Q: What is the target, and where does the binder sit?

A: It is a FadR/GntR family transcriptional regulator from Bacillaceae, possibly just one domain. The site is mostly helical, mixing hydrophobic and charged side chains, and the minibinder lays two helices against it.

Q: Here is the target: MKPSFKEKKGISEKVADYIKEQIRLGVYPEGDKIPSERDMAISLDVSRNTVREAYKILEAYGYLKAEHGRGVFIASEAEQIRKMTDAFFVSGDQINDLYAVRLVLEEAVVEWAVLNGTDEQIAALDSIVNDAVAAVKADSNSADVANYDLRFHLCLAEMSKNEVANRIMHHLIDLLAKARTQSMQIPKRAEQSVQEHSVIVEAIKNRDVDGAKKAMRHHIESIDKSVREKKKT

And the starting binder: MRFTEEQQEAFAVSAALTALMIKNSKSKKSRINTAKSFLNYVQFLLDLDDDDDDDEKQREFREYMEYLRDELKKFLRENGYYDFD

Computed backbone of the complex, before any changes:
Amino acid sequence: MKPSFKEKKGISEKVADYIKEQIRLGVYPEGDKIPSERDMAISLDVSRNTVREAYKILEAYGYLKAEHGRGVFIASEAEQIRKMTDAFFVSGDQINDLYAVRLVLEEAVVEWAVLNGTDEQIAALDSIVNDAVAAVKADSNSADVANYDLRFHLCLAEMSKNEVANRIMHHLIDLLAKARTQSMQIPKRAEQSVQEHSVIVEAIKNRDVDGAKKAMRHHIESIDKSVREKKKT
Amino acid sequence: MRFTEEQQEAFAVSAALTALMIKNSKSKKSRINTAKSFLNYVQFLLDLDDDDDDDEKQREFREYMEYLRDELKKFLRENGYYDFD
Repeated sequence: MKPSFKEKKGISEKVADYIKEQIRLGVYPEGDKIPSERDMAISLDVSRNTVREAYKILEAYGYLKAEHGRGVFIASEAEQIRKMTDAFFVSGDQINDLYAVRLVLEEAVVEWAVLNGTDEQIAALDSIVNDAVAAVKADSNSADVANYDLRFHLCLAEMSKNEVANRIMHHLIDLLAKARTQSMQIPKRAEQSVQEHSVIVEAIKNRDVDGAKKAMRHHIESIDKSVREKKKT
Repeated sequence: MRFTEEQQEAFAVSAALTALMIKNSKSKKSRINTAKSFLNYVQFLLDLDDDDDDDEKQREFREYMEYLRDELKKFLRENGYYDFD
């Protein structure tokens, strides 16, 4: 027998499902304060601990948000979607698959950037890398260097002239924003990334498709290795 | 809930990214876990969308989400996983 997502639910999960349905039906409107755990427990004839656990479930899925000193409120639909999207994509198991996708997508993106990028776009890309070099030499903070990394990859996506790839790259980059900032805190990672970007840009300037793809693969694999080695410590 | 065009586009991109993750994963377990997680996400959005509005764009978006839910369930069944609905 294989359990279903809803089979073998505890009472707290059933209460959470009930409250979720009441939110969906508009009984608890967006922005309203949800009843206290005590009042809800009385209303549903369950223990306070059961309601507390149900509220934790609802908060984890983004239906509720706690505002310190103000209580617990029904989250906006936008907040719910963002919370659930973040929970799906940035879990530990999914991050490895995101790096695998990053490798495949960015190899294609850099190839198309070599083929389709204008001389003006190549110059802009080169300027991003030169500024990143200067920032690393000036011992700039990791957030500033991560911003140059972000701009580099988004510039390549635009140069590819593939609208679908560009949209996917923007989404992927947003999902990896925290990981990007954290990776730049790894000793020498920022210096390595800037050097790796320089190699990619030189291949693009030379319109060298195979060189650009190889350089990009090395870059992504290098980041992945650095991140995996950090987690072991 | 009415999903804005921006939200609908973000969902479509998320679906494309998920398909790429499954296609390029080296592990059957990882592909199953990714499909399960995205199925949960699609069902979460469908639960938010209990709107019986006449708006054609909203109905088309709901149908798209339902299609992906059904395809994810089919994929999971083909891989021996039945723990859903």

How are changes judged?

A: Each design is compared with the working design, the best so far. All structures and outcomes are computed, and none is measured in a lab.

Q: What does Ala10Phe + Ser37Gly + Tyr41Ile do to the binder? Ala10 grazes the target's His171, Ser37 rests on Phe88, and Tyr41 touches Met84 and hydrogen-bonds to Thr85.

A: It is predicted to improve binding and becomes the working design. The pose shifts: Phe10 reaches the target's Arg82, Thr85 and His171, Ile41 covers Met84, Thr85 and Phe88, and Gly37 only brushes Phe88. Added hydrophobic contact probably helps, though no change can be credited alone.

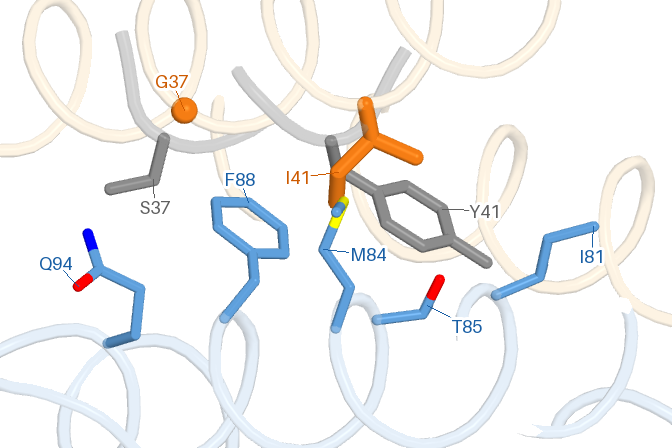
Tyr41Ile and Ser37Gly near the target's Met84, Thr85 and Phe88, with old side chains gray, new ones orange and target residues blue. Only one of the repeated predictions is pictured each time, with dashes for its possible hydrogen bonds; the description keeps to bonds found in a majority of the models.

Q: And Phe10His + Met21Arg + Phe44Tyr? Phe10 has those new contacts, Met21 lies against the target's Phe89, Gln94, Asp97, Leu98 and Val101, and Phe44 against Ile81 and Met84.

A: This ranks far lower, with no reliable pose. Putting a charge into Met21's largely hydrophobic surroundings is one plausible cause.

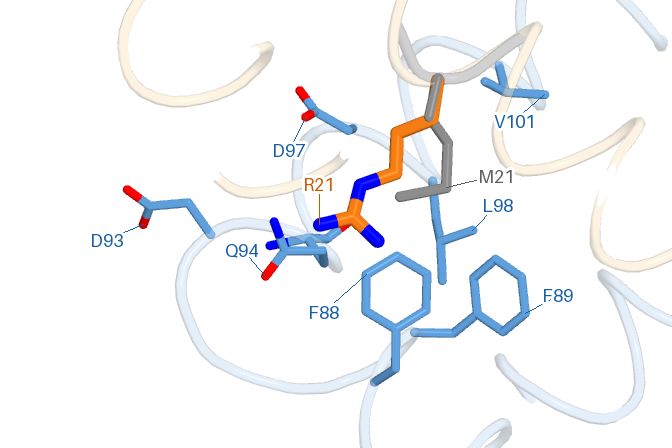
Met21Arg, overlaid on the earlier pose, near the target's Phe89, Leu98 and Val101.

Q: In Glu9Ile + Leu17Phe + Phe38Leu, Glu9 starts out salt-bridged to the target's Arg167, Leu17 on Phe89 and Leu98, and Phe38 on Phe88. What happens?

A: It is predicted to impair binding. Ile9 touches Arg167 without the charge pairing, Leu38 hardly reaches Phe88, and Phe17 moves to a patch including Val101, Ile168 and Leu172. The pose shifts, perhaps to accommodate that ring.

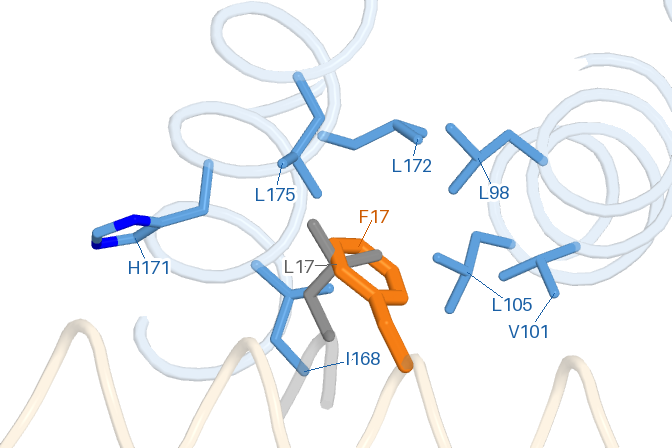
Leu17Phe among the target's Val101, Ile168, Leu172 and Leu175.

Q: What about Gln7Asp alone? Gln7 just brushes the target's Ala78.

A: It ranks higher and is carried forward. Asp7 forms a salt bridge with the target's Arg82, as does the binder's Glu6, while Phe10 adds contact with Asp86. Pairing with the positive arginine likely explains the gain.

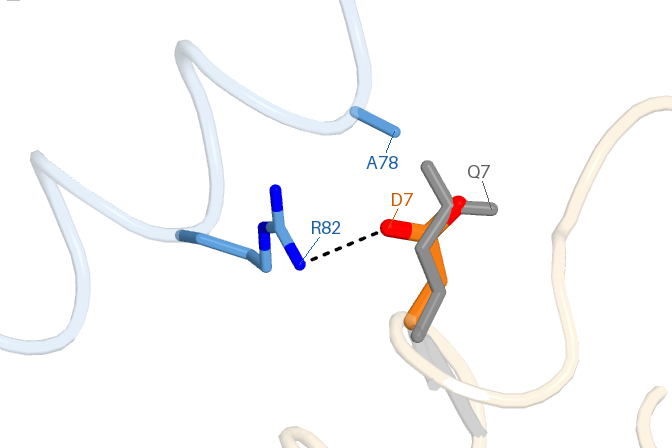
Gln7Asp beside the target's Ala78 and Arg82.

Q: How does Asn24Tyr + Thr34Ile + Leu45Val fare? Asn24 grazes the target's Ala100 and Val104, Thr34 hydrogen-bonds to Gln94, and Leu45 touches Ile81.

A: It ranks about level, so the working design stays. Tyr24 settles on Val104, Val45 keeps Ile81, and Ile34 trades the hydrogen bond for contact with Asp97. Gains and losses may cancel.

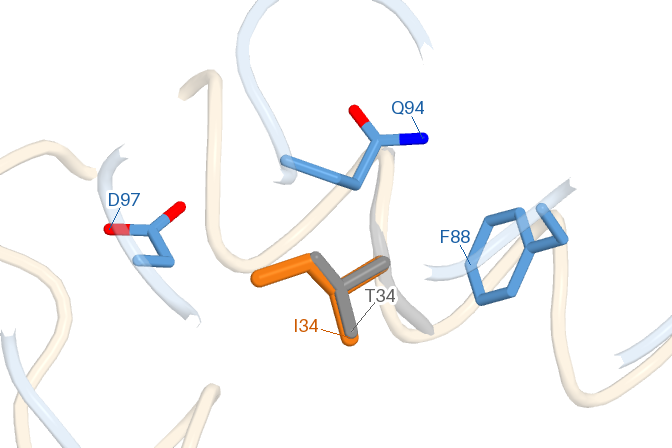
Thr34Ile near the target's Phe88, Gln94 and Asp97.

Q: And Leu17Ala + Leu20Met + Ile41Tyr? Leu17 sits on the target's Phe89 and Leu98, Leu20 on Val101, and Ile41 on Thr85 and Phe88.

A: Binding is predicted to be greatly impaired, and no dependable pose emerges. Alanine may leave a hollow at position 17, and Tyr41 may no longer fit alongside Phe10.

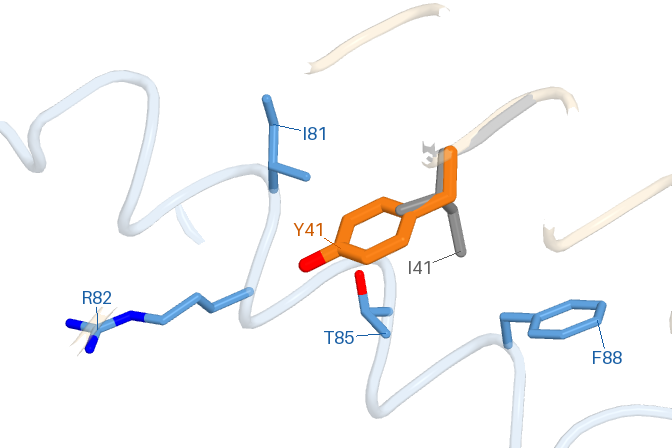
Ile41Tyr, overlaid on the earlier pose, near the target's Thr85 and Phe88.

Q: What of Asp7Gln + Phe10Gly + Val42Thr? Asp7 pairs with the target's Arg82, Phe10 spans Arg82, Thr85, Asp86 and His171, and Val42 has no lasting contact.

A: The design ranks much lower. Gln7 lies against Glu77 and Ile81, while neither Gly10 nor Thr42 holds on to the target. Losing both the salt bridge and the ring probably loosens this end of the helix.

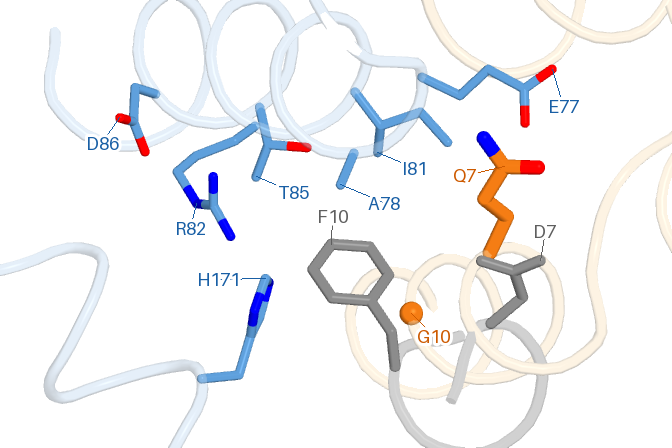
Asp7Gln and Phe10Gly near the target's Ile81, Arg82 and His171.

Q: Consider Glu6Lys + Phe11Leu + Met21Leu. Glu6 pairs with the target's Arg82, Phe11 touches Ile81 and Arg82, and Met21 lies in the patch around Leu98.

A: These are predicted to impair binding severely. The pose shifts, Lys6 and Leu11 make no stable contact, and Asp7 loses its salt bridge, though Leu21 keeps most of methionine's partners. Lysine may be repelled by Arg82.

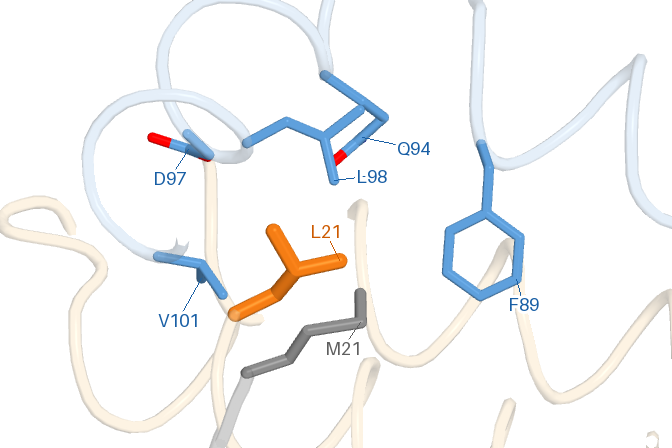
Met21Leu among the target's Phe89, Asp97, Leu98 and Val101.

Q: And Phe10Arg + Leu20Thr + Leu48Ala? Phe10 lies against the target's Arg82 and its neighbours, Leu20 against Val101, and Leu48 against Glu77 and Ile81.

A: It ranks far lower, without a trustworthy pose. Hydrophobic contact presumably shrinks along both helices, and Arg10 would put like charges together.

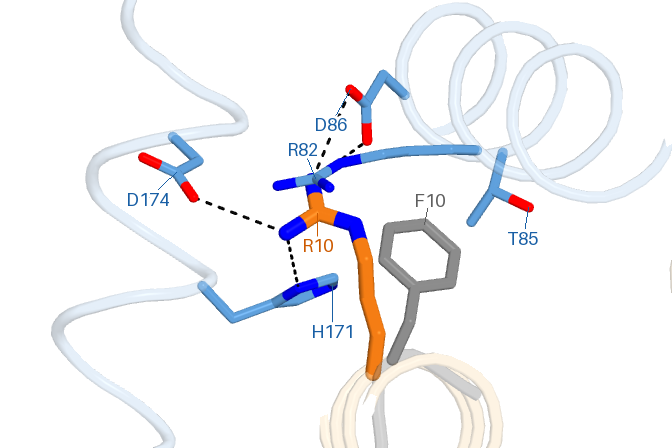
Phe10Arg near the target's Arg82, Asp86 and His171.

Q: How about Phe10Tyr + Ser14Glu + Phe38His? Phe10 is as before, and Ser14 and Phe38 both touch the target's Phe89.

A: The prediction is impaired binding. Tyr10 hydrogen-bonds to Asp86 but leaves Thr85, Glu14 touches Thr85 and Phe89, and His38 only skims Phe88. More polar side chains may suit the surface around Phe89 poorly.

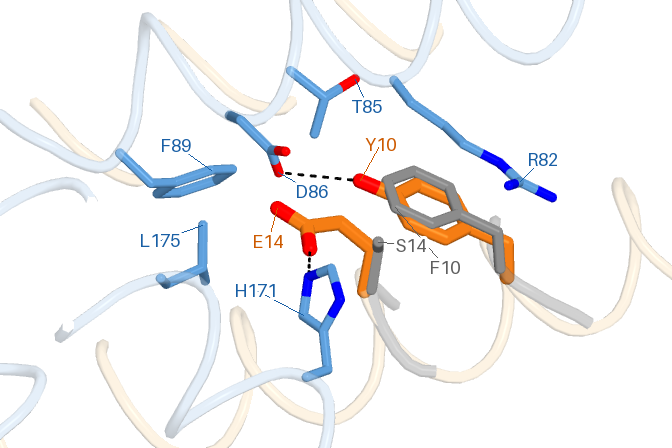
Phe10Tyr and Ser14Glu near the target's Thr85, Asp86 and Phe89.

Q: What does Ser25Lys do? Ser25 hydrogen-bonds to the target's Asp97.

A: It ranks lower. Lys25 makes a salt bridge with Asp97, but the binder's Ser30 and Thr34 lose their hydrogen bonds to Asp97 and Gln94. The long side chain seems to disrupt more than it adds.

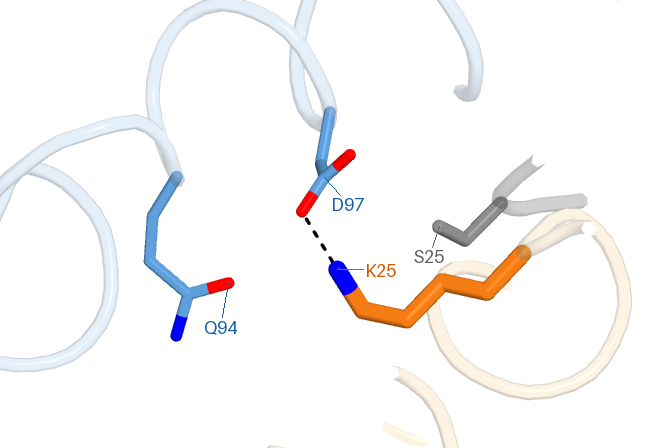
Ser25Lys beside the target's Gln94 and Asp97.

Q: And Phe3Trp + Phe10Trp + Leu17Val? Phe3 rests on the target's Ala78, Phe10 spans Arg82 to His171, and Leu17 meets Phe89 and Leu98.

A: Together they are predicted to impair binding. Trp3 finds no steady partner, Trp10 keeps only Arg82 and Thr85, and Val17 scarcely reaches its patch. The rings may be too bulky and valine too short.

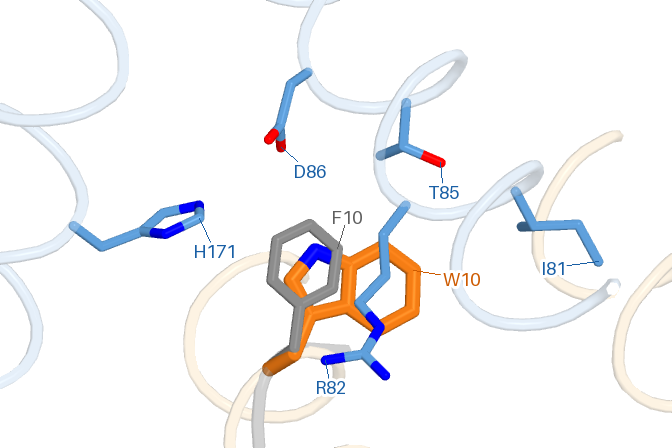
Phe10Trp near the target's Arg82, Thr85 and His171.

Q: What follows from Val13Ser + Ser25Asp + Ser30His? Val13 touches the target's Ile168 and His171, and both serines hydrogen-bond to Asp97.

A: It ranks much lower, and its pose is uncertain. Ser13 likely gives up hydrophobic contact, and Asp25 could repel Asp97.

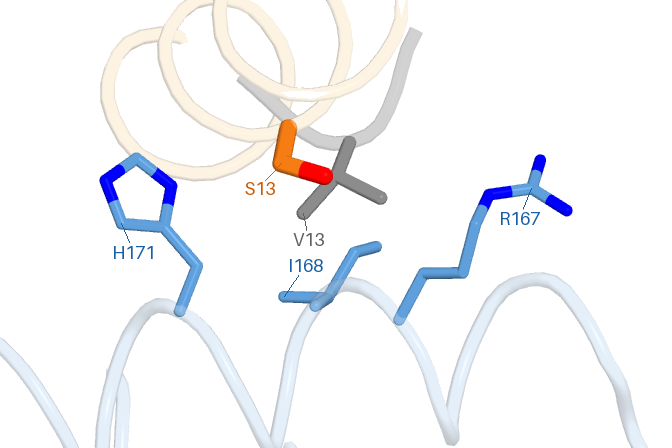
Val13Ser near the target's Arg167, Ile168 and His171.

Q: And Asp7Glu, at the salt bridge to the target's Arg82?

A: This is predicted to impair binding. Glu7 lies against Ala78 and Ile81 instead, and the binder's Glu6 also loses Arg82. The charge is the same, so length apparently matters.

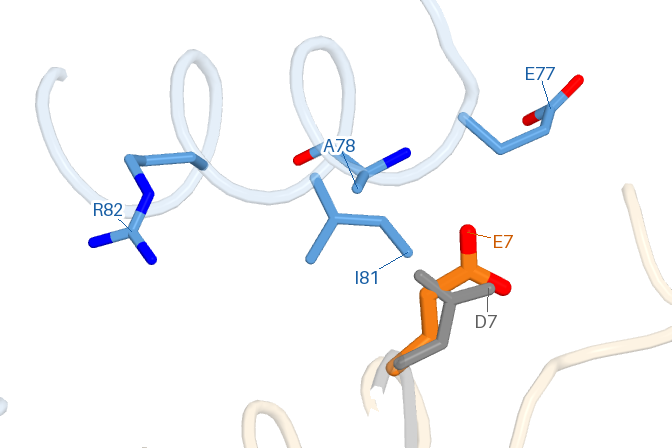
Asp7Glu near the target's Ala78, Ile81 and Arg82.

Q: What about Phe3Ile + Ser30Arg + Phe44Tyr? Phe3 touches the target's Ala78, Ser30 hydrogen-bonds to Asp97, and Phe44 rests on Met84.

A: The ranking is essentially unchanged, and the working design stays. Arg30 salt-bridges Asp97 and touches Asp93, Tyr44 covers Ile81 and Met84, and Ile3 nearly loses Ala78. These positions appear to allow some variation.

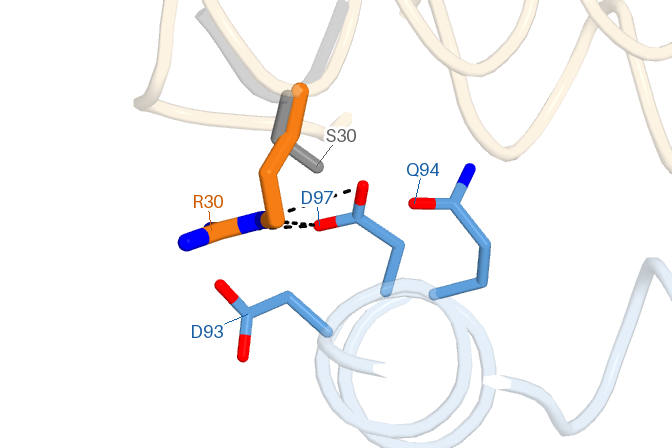
Ser30Arg beside the target's Asp93, Gln94 and Asp97.

Q: And Asn24Tyr + Ser25Ala + Leu45Val? Asn24 skims the target's Ala100 and Val104, Ser25 hydrogen-bonds to Asp97, and Leu45 touches Ile81.

A: It ranks higher and becomes the working design. Tyr24 rests on Val104, Val45 keeps Ile81, and Ala25 only grazes Asp97. With Thr34Ile in place of Ser25Ala, this set ranked level, so keeping Thr34, adding Ala25, or both probably makes the difference.

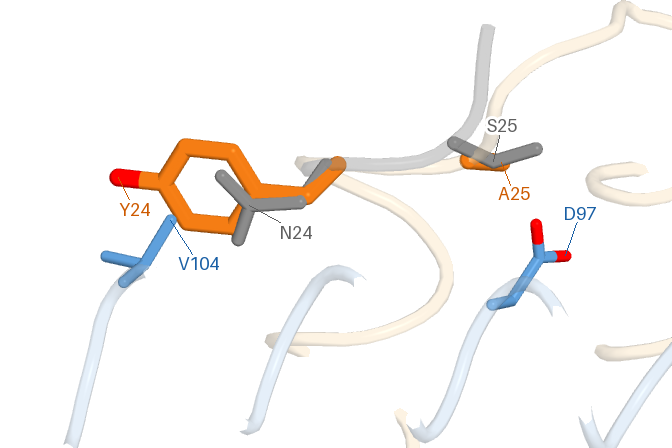
Asn24Tyr and Ser25Ala near the target's Asp97 and Val104.

Q: How does Phe11Tyr + Gly37Asn + Leu48His do? Phe11 touches the target's Ile81 and Arg82, Gly37 brushes Phe88, and Leu48 meets Glu77 and Ile81.

A: Predicted binding is impaired. Asn37 contacts Phe88 and His48 hydrogen-bonds to Glu77, but Tyr11 loses Arg82, and His48 and the binder's Val45 leave Ile81. Uncovering that hydrophobic residue may outweigh the gains.

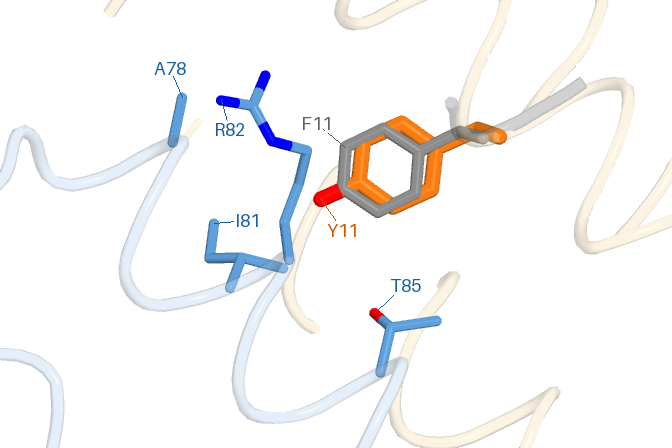
Phe11Tyr near the target's Ile81 and Arg82.

Q: And Glu6Asp + Phe38Leu + Phe44His? Glu6 now hardly touches the target's Arg82, Phe38 rests on Phe89, and Phe44 on Ile81 and Met84.

A: It ranks far lower. Asp6 gains a salt bridge with Arg82, His44 keeps both partners, and Leu38 leaves Phe89 and just grazes Phe88. Weaker hydrophobic packing may contribute, but the contacts don't explain so large a drop.

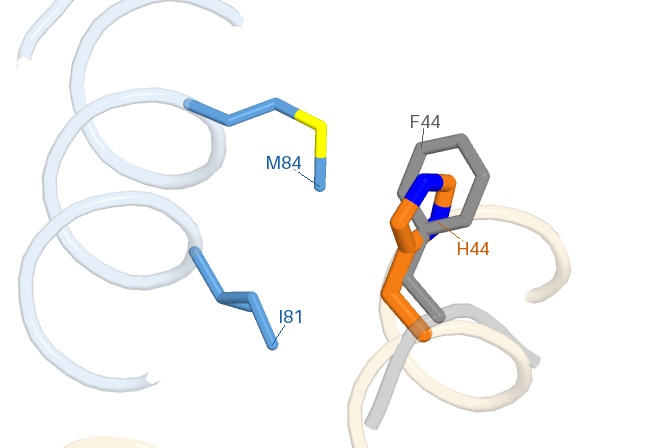
Phe44His against the target's Ile81 and Met84.

Q: Which design is best overall?

A: The one carrying Gln7Asp + Ala10Phe + Asn24Tyr + Ser25Ala + Ser37Gly + Tyr41Ile + Leu45Val. It ranks far higher than the start, with a confidently predicted interface.

Its sequence is: MRFTEEDQEFFAVSAALTALMIKYAKSKKSRINTAKGFLNIVQFVLDLDDDDDDDEKQREFREYMEYLRDELKKFLRENGYYDFD

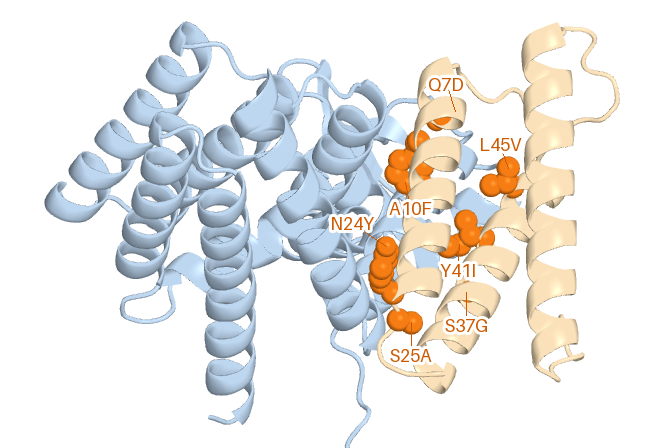
The whole final complex, with the target pale blue, the binder pale orange and side chains that differ from the start as orange spheres.

Q: So what does this target want from a binder?

A: The predictions favor a broad hydrophobic face with well-placed polar contacts. On the first helix, Phe10 and Phe11 cover the area around the target's Arg82, while Val13, Leu17, Leu20, Met21 and Tyr24 line the surface formed by Phe89, Leu98, Val101, Val104 and Ile168. On the second, Phe38, Ile41, Phe44, Val45 and Leu48 follow the target from Ile81 to Phe89. Most of these were changed only in groups, so their individual weights are uncertain.

Single changes give the clearest advice: choose aspartate over glutamate or glutamine at binder position 7, opposite Arg82, and avoid lysine at 25, which costs the Ser30 and Thr34 hydrogen bonds to the target's Asp97 and Gln94. Designs that replace Phe10, Leu17 or Phe38 all rank lower, as do those that put a charge on the hydrophobic face. A new salt bridge is no guarantee of better predicted binding when neighbouring contacts are lost.